# Changing a minibinder against a bacterial DUF3846 domain-containing protein

The target was a bacterial DUF3846 domain-containing protein.

Target sequence: MNPDFSQNGTWIYIDPDEQSIEQIEETLDLDTLCDLLRCEATDMEELGGPFLAYIDGEGASQERQTEWEFNENPFWGPMLIVKIGKEESWLETCDEEDLAVIEPLVKFLC

Starting binder sequence: MNNYRVIIRLRSRGREREFRIPVRAEEEEIREEIEELFPDALSFEIEPSSGASKKKRYLNLREIAAMNR

Co-folded model of the target and the binder:
């Protein structure tokens, strides 16, 4: 049985290779996370407020990952931003107001 | 109550994959919850997380349990 931490919703996906920030609708599970983050080991990082990031757990140690910044902190490779839910759901869907908060904090270095 | 890094190794779609979770709880309670939530895991490790690393938010047991919803 696969772990069931999945939840369908809209999330914010950052790809520094494409220099893109976009909302995506996705049912998150480990396989989808690994596909989006282009890795086999994922980790979580707090971004502030209700936002949590899934990232490549080996990103900082891999020489070929594209470095970029979130809120003046370095990150490597893609990121999927999710919004922690308040009560019954683990996560809440990210909306356009959330995207507006996130976009100005992203700085692509290349 | 302490801060831990929980590393869960799973086989999915023929691949060995890792899911890492920052958790603040009692180690014994973490172990019981992870065993219940991930009964098919290849392995898991519970490592102390030394120092407050970089504003990392640690999940509590209730948040981890909600992952199964």
């Amino acid at each position: 049985m696969n772990p069931d931490f999945s939840q369908n919703g809209t999330w914010i996906y950052i790809d520094p290779d494409e220099q893109s920030i976009e909302q995506i609708e996705e049912t998150l599970d480990l396989d989808t996370l690994c596909d989006l983050l282009r890795c086999e080991a994922t980790d979580m990082e707090e971004l502030g407020g209700p936002f949590l990031a899934y990232i490549d757990g080996e990103g900082a140690s891999q020489e070929r990952q594209t470095e970029w910044e979130f809120n003046e902190n370095p990150f490597w490779g893609p990121m999927l931003i999710v919004k922690i839910g308040k009560e019954e759901s683990w996560l809440e869907t990210c909306d356009e107001e959330d995207l507006a908060v996130i976009e100005p904090l992203v700085k692509f270095l290349c | 109550m302490n801060n831990y890094r929980v590393i869960i190794r799973l086989r999915s779609r023929g691949r060995e994959r890792e899911f890492r979770i920052p958790v603040r709880a009692e180690e014994e309670e973490i172990r019981e919850e992870i065993e219940e939530l991930f009964p098919d895991a290849l392995s898991f490790e519970i490592e102390p997380s030394s120092g407050a690393s970089k504003k990392k938010r640690y999940l509590n047991l209730r948040e981890i349990a909600a992952m199964n919803r």

All structures and outcomes described here were predicted by computation, and none was measured in an experiment.

## The binder's second strand and surrounding loops

Round 1 gave the binder glutamine in place of Glu18, serine in place of Arg57 and glutamine in place of Met67. Glu18, on the second strand, paired its backbone with target Glu40 and Thr42. Loop residue Arg57 grazed target Glu46 and Ile84, while Met67, in the second helix, had no steady partner. Predicted affinity was lower, so the starting sequence remained the working design. The variant could not be placed reliably, leaving the cause unclear.

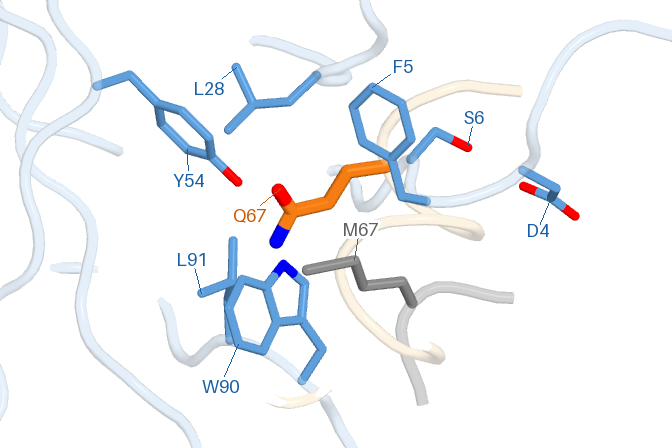
Glutamine (orange) in place of Met67 (gray), overlaid on the earlier pose, with target residues including Phe5, Tyr54 and Trp90 in blue. In every panel, a dashed line is a polar contact in that particular model; the text goes by what most predictions agree on, which may be fewer bonds.

Round 2 put tyrosine in place of Arg15, leucine in place of Arg17 and tryptophan in place of Phe19, all on the second strand. Both arginines formed salt bridges with target Glu40. Arg17 also bridged to target Asp31 and lay against Cys34 and Leu30, the latter shared with binder Phe19. Predicted affinity fell, and no dependable pose emerged. Removing positive charge beside an acidic patch was a plausible cause.

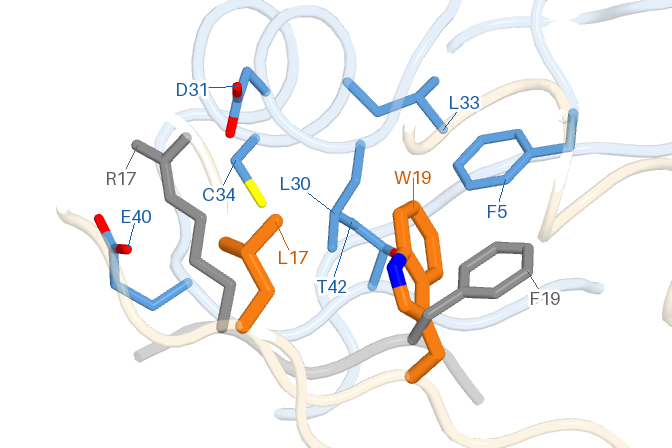
Leucine in place of Arg17 and tryptophan in place of Phe19, overlaid on the earlier pose near target Leu30, Asp31 and Glu40.

Round 3 tried lysine in place of Glu18, valine in place of Asp40 and phenylalanine in place of Arg57. Of these, only Glu18 was firmly engaged, through its backbone and against target Ala41. Predicted affinity was about the same, and the changes were not kept. Lys18 preserved the pairing and bridged to target Glu58, while binder Arg20 switched from that acid to target Asp43. The salt bridges may simply have been traded, and new hydrogen bonds to target Glu46 brought no evident gain.

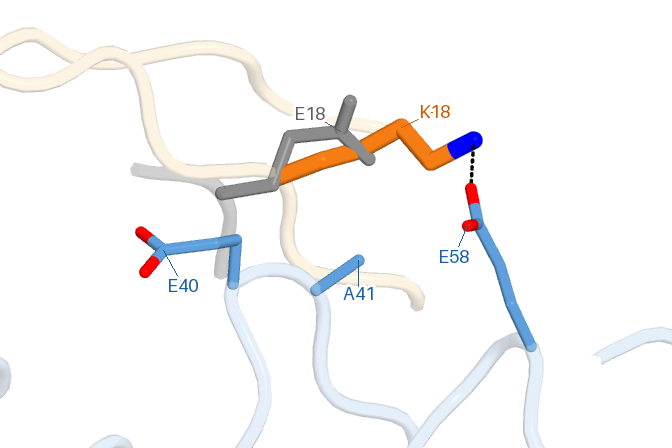
Lysine in place of Glu18, with target Glu40, Ala41 and Glu58.

Round 4 introduced methionine in place of Arg11, proline in place of Arg17 and methionine in place of Arg20. Arg11 had no steady contact, and Arg17 engaged the acidic patch. Arg20 paired with target Thr42, rested on Asp43, hydrogen-bonded to the Gly57 backbone and bridged to Glu58. The result was lower predicted affinity, without a reliable pose. Lost charge could have contributed, as could proline's poor fit in a strand.

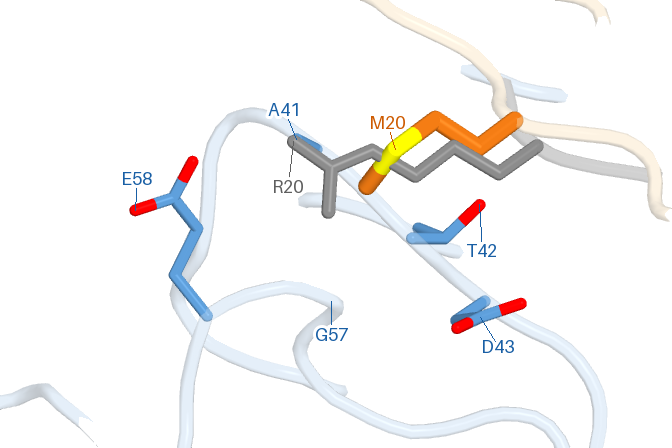
Methionine in place of Arg20, with target Asp43, Gly57 and Glu58.

Round 5 combined arginine in place of Ser12, valine in place of Arg57 and glutamine in place of Met67. Ser12, on the first strand, hydrogen-bonded to target Asp31; the others touched little or nothing. Predicted affinity came out lower, and the placement was uncertain. The overlap with round 1 cast suspicion on binder positions 57 and 67.

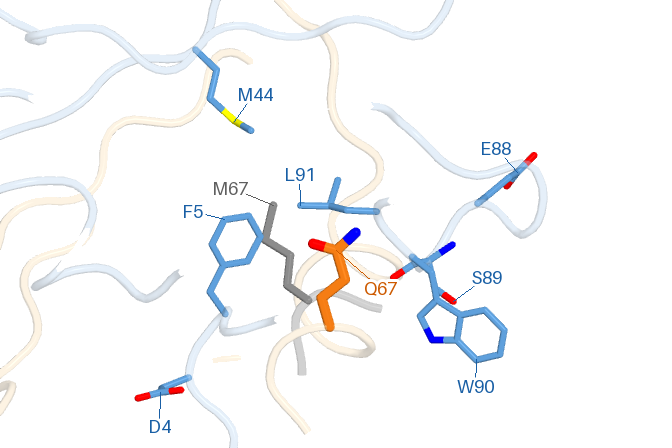
Glutamine in place of Met67, with target Phe5, Trp90 and Leu91.

Round 6 placed tyrosine in place of Phe38, glutamate in place of Ser50 and isoleucine in place of Met67. None of the old residues touched the target consistently. Predicted affinity held roughly level, and the working design stayed. The binder shifted and its Arg17 gained a hydrogen bond to the target's Asp31 backbone, but the new side chains found no lasting partners.

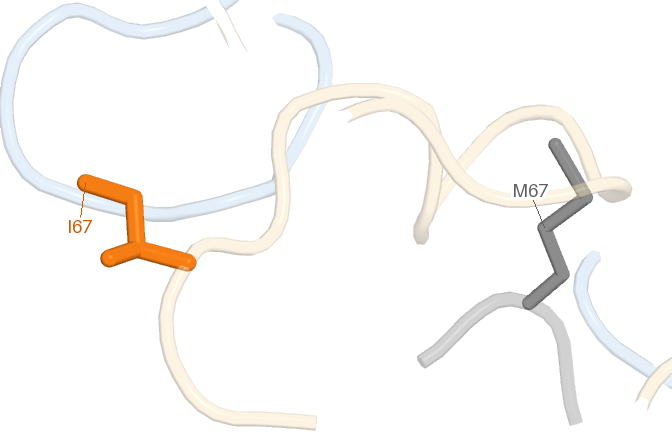
Isoleucine in place of Met67, with the old binder overlaid on the new pose and no target residue near enough to draw.

Round 7 used proline in place of Lys56, threonine in place of Arg57 and glutamine in place of Met67. Only Arg57 had even a light hold on the target. This variant had lower predicted affinity and no trustworthy pose. Proline may have constrained the loop, although glutamine at 67 had again accompanied a decline.

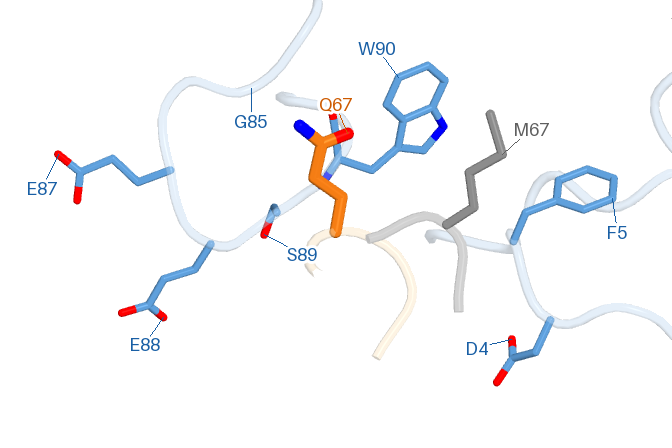
Glutamine in place of Met67, overlaid on the earlier pose near target Phe5, Glu88 and Trp90.

## Binder arginines and the target's acidic patches

Round 8 brought glutamate in place of Arg20, serine in place of Phe38 and glutamate in place of Asp40. Arg20 reached target Asp43 and Glu58, whereas the two loop residues had no stable contacts. Predicted affinity dropped. No clear pose formed, perhaps because those acids repelled a glutamate at position 20.

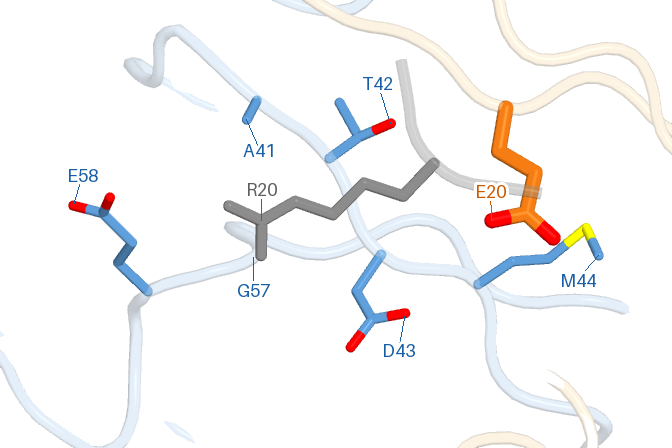
Glutamate in place of Arg20, with target Thr42, Asp43 and Glu58.

Round 9 tested glutamine in place of Ser12, methionine in place of Arg20 and leucine in place of Arg57. Their target neighbours had included Asp31, Glu58 and, marginally, Glu46, respectively. Predicted affinity was lower, with the binding position unresolved. Methionine is long like arginine but cannot form a salt bridge, which may have mattered.

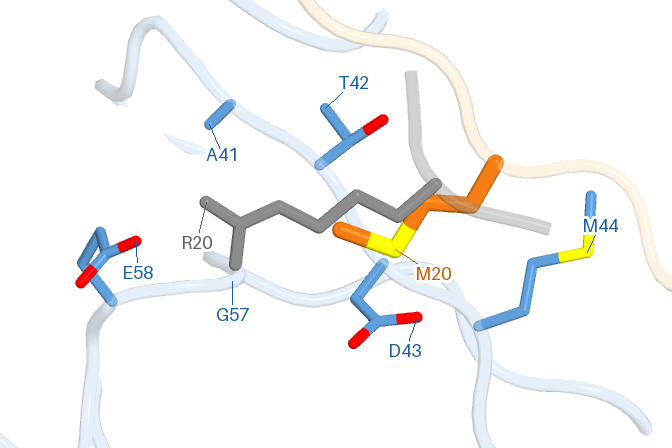
Methionine in place of Arg20, overlaid on the earlier pose near target Asp43, Met44 and Glu58.

Round 10 put serine in place of Arg5, tyrosine in place of Arg20 and tyrosine in place of the unengaged Asp40. Arg5, on the first strand, bridged to target Asp43, which binder Arg20 also touched. Lower predicted affinity followed, and the new contacts could not be established. Every replacement of Arg20 had now coincided with a loss, suggesting that its charge and reach suited this site.

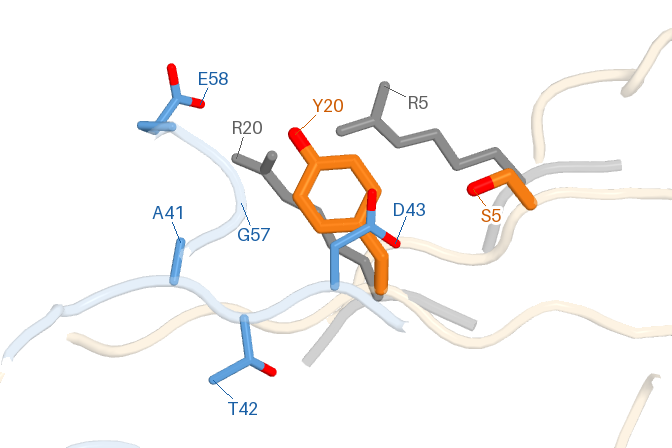
Tyrosine in place of Arg20 and serine in place of Arg5, with target Asp43 and Glu58.

Round 11 carried isoleucine in place of Ser12, leucine in place of Arg17 and proline in place of the peripheral Arg57. Ser12 and Arg17 had both made polar contacts with target Asp31. Predicted affinity went down, and the binder found no convincing pose. Hydrocarbon side chains probably served that carboxylate poorly.

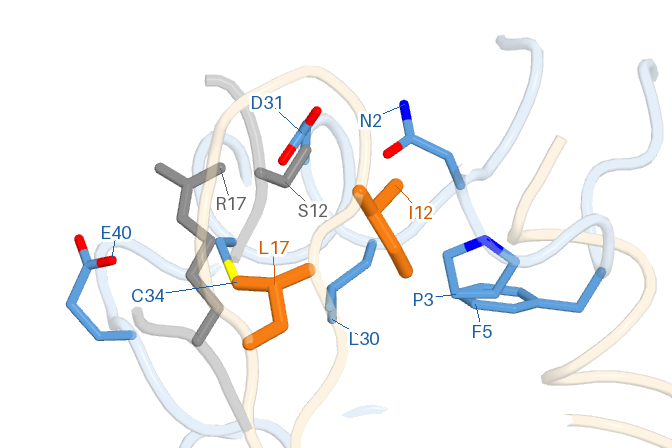
Leucine in place of Arg17 and isoleucine in place of Ser12, overlaid on the earlier pose near target Asp31, Cys34 and Glu40.

Round 12 tried lysine in place of Arg15, isoleucine in place of Ala66 and histidine in place of Asn68. Only Arg15 had a steady partner, target Glu40. Predicted affinity was essentially unchanged, and the variant was set aside. Lys15 kept the salt bridge, suggesting that either positive side chain would serve. Ile66 met target Trp90 and His68 brushed target Pro3 and Asp4, without apparent benefit.

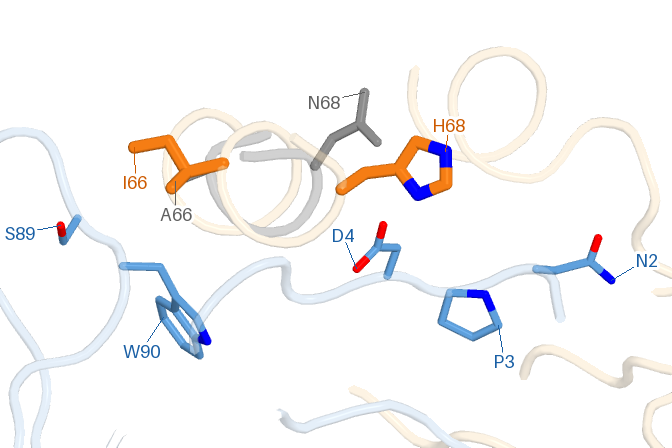
Isoleucine in place of Ala66 and histidine in place of Asn68, with target Pro3, Asp4 and Trp90.

Round 13 introduced tyrosine in place of Arg5, glutamate in place of Arg17 and glutamine in place of Asp40. Between them, the arginines had bridged to target Asp43, Asp31 and Glu40. Predicted affinity ended lower, with no settled pose. A negative charge at position 17 likely clashed with the nearby acids, though losing Arg5 could also have counted.

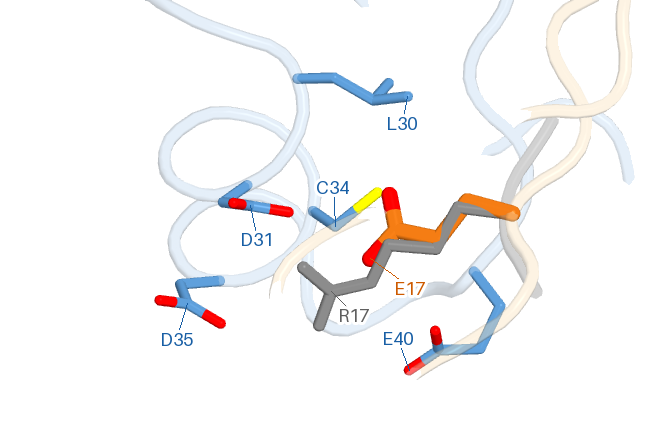
Glutamate in place of Arg17, overlaid on the earlier pose near target Asp31, Asp35 and Glu40.

## The second helix, its leading loop and the strands

Round 14 combined arginine in place of Ser12, valine in place of Lys55 and arginine in place of Leu59. Ser12 hydrogen-bonded to target Asp31, loop residue Lys55 had no steady contact, and Leu59, in the second helix, skimmed target Trp90. Predicted affinity was much higher, and this became the working design.

Arg12 formed a salt bridge with target Asp31, and Val55 nestled against target Glu46 and Glu88. Arg59 lay along target Ile84 and Glu88 and hydrogen-bonded to the latter's backbone, using both its long stem and its polar tip. Binder Ser53 and Lys54 gained hydrogen bonds to target Glu46, and binder Ile64 reached target Leu30. Better seating of the loop and helix seemed a likely reason. No change could be credited alone, and Arg12 had also appeared in the decline of round 5.

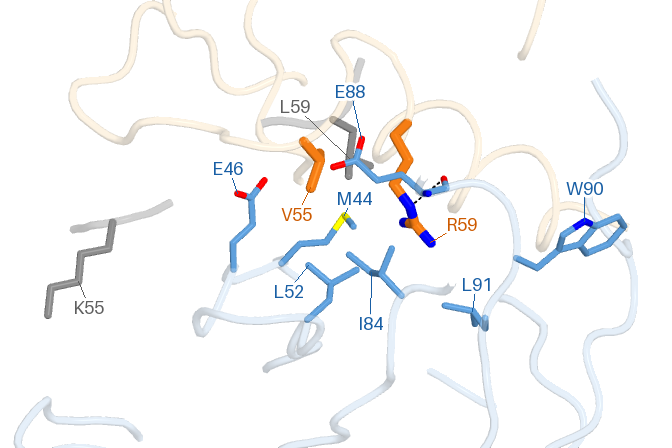
Arginine in place of Leu59 and valine in place of Lys55, with target Glu46, Ile84 and Glu88.

Round 15 put isoleucine in place of Arg17, arginine in place of Met67 and asparagine in place of Arg69. In the new working design, Arg17 bridged to target Asp31, Asp35 and Glu40. Met67 now sat among target Leu28, Asp29, Leu30 and Tyr54, with a backbone bond to Leu30, and binder Arg69 touched target Asp29. Predicted affinity fell sharply, and the changes were dropped. No reliable pose remained, plausibly because salt bridges were removed while a charge entered a largely hydrophobic site.

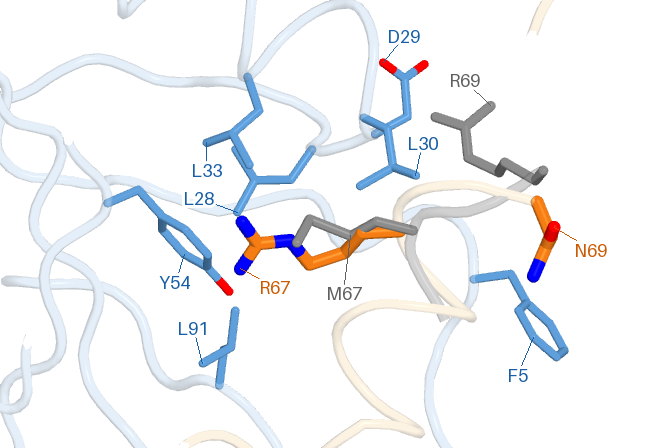
Arginine in place of Met67 and asparagine in place of Arg69, overlaid on the earlier pose near target Leu28, Asp29, Leu30 and Tyr54.

Round 16 tested alanine in place of Glu28, in the first helix, with arginine in place of Ser49 and lysine in place of Gly51, in the loop before the second helix. None had held a regular target contact. Predicted affinity was higher, and all three changes joined the working design. Lys51 bridged to target Glu45, Arg49 grazed target Met44 and Glu45, and Ala28 stayed unengaged. Added positive charge near that acid may have helped, even as binder Arg17 lost its bridge to target Asp35.

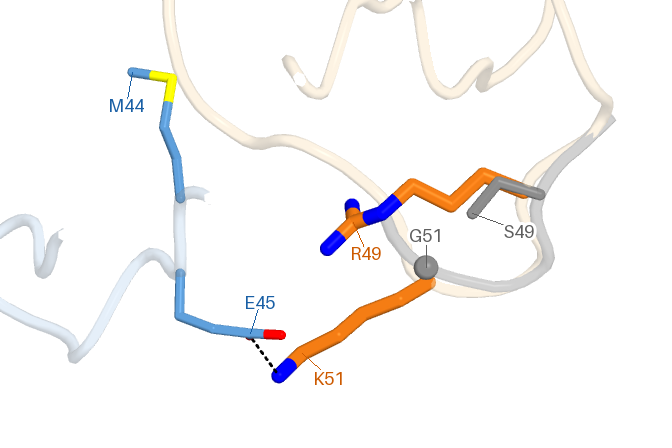
Arginine in place of Ser49 and lysine in place of Gly51, with target Met44 and Glu45.

Round 17 used aspartate in place of Glu18, histidine in place of Phe19 and valine in place of Arg59. Glu18 supplied strand pairing, Phe19 covered target Leu30, Cys34 and Thr42, and Arg59 held target Ile84 and Glu88. Predicted affinity was far lower, and the variant, lacking a credible pose, was discarded. Any of the changes could have contributed: aspartate favors strands less, histidine is more polar, and valine lacks arginine's reach and hydrogen-bonding tip.

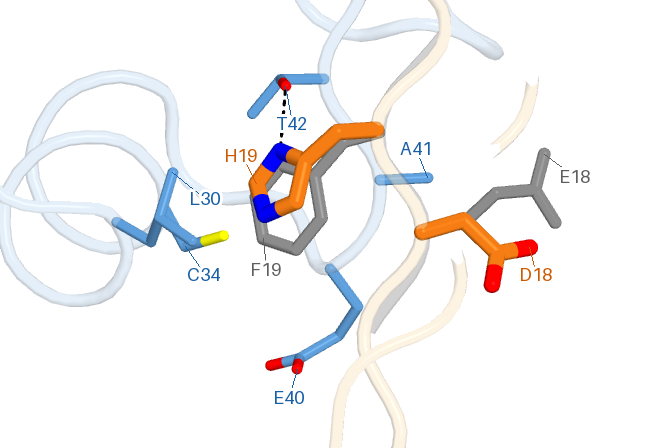
Aspartate in place of Glu18 and histidine in place of Phe19, with target Leu30, Cys34 and Thr42.

Round 18 brought lysine in place of Arg13, alanine in place of the unengaged Ser50 and valine in place of Glu63. Loop residue Arg13 bridged to target Asp31, while Glu63, in the second helix, hydrogen-bonded to target Tyr54 and touched Leu91. Predicted affinity declined, so the working design stood.

Lys13 kept the bridge. Val63 lay against target Ser89 and Leu91 but could not bond to Tyr54. Binder Ile21 lost contact with target Met44, and binder Lys56 lost its hydrogen bonds to target Glu87 and Glu88, although binder Arg59 gained one to the target's Gly85 backbone. The missing tyrosine bond was a plausible, though not isolated, cause.

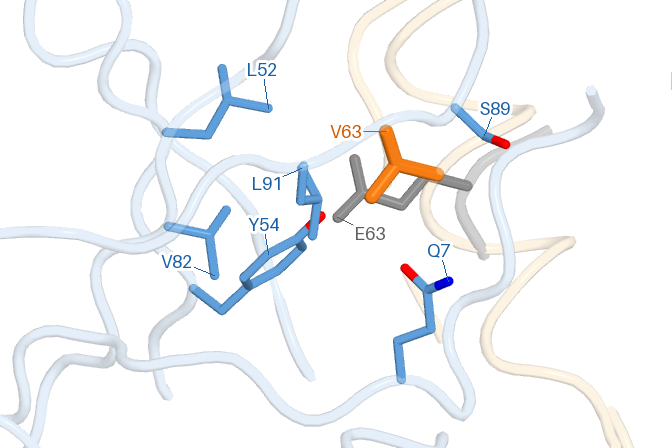
Valine in place of Glu63, with target Tyr54, Ser89 and Leu91.

## The whole interface

The best design came from round 16, with much higher predicted affinity than the start. It carried Arg12, Val55 and Arg59 from round 14, together with Ala28, Arg49 and Lys51.

Final binder sequence: MNNYRVIIRLRRRGREREFRIPVRAEEAEIREEIEELFPDALSFEIEPRSKASKVKRYRNLREIAAMNR

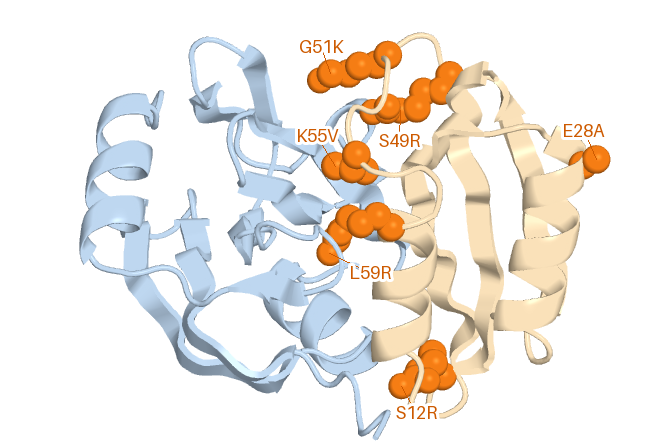
The final complex, with the target pale blue, the binder pale orange and side chains that differ from the start as orange spheres.

The predictions favored a binder that paired its backbone at positions 18 and 20 with target Glu40 and Thr42 and surrounded that pairing with positive charge. Binder Arg12, Arg13, Arg15 and Arg17 served the target's Asp31 and Glu40 patch, with lysine apparently tolerated at 15. Binder Arg20 met target Glu58, and binder Lys51 met target Glu45.

The favored design also covered the target's Leu30, Met44 and Tyr54 surface with hydrophobic side chains: Phe19, Ile21, Pro22, Ile64 and Met67. It set a compact Val55 and a long, hydrogen-bonding Arg59 against target Glu88, and offered Glu63 as a polar partner to target Tyr54.

Because changes always came in groups, advice on single positions remained an inference. The predictions disfavored variants with neutral or acidic residues at binder positions 17 and 20, glutamine or arginine at 67, tryptophan or histidine at 19, and valine at 59 or 63.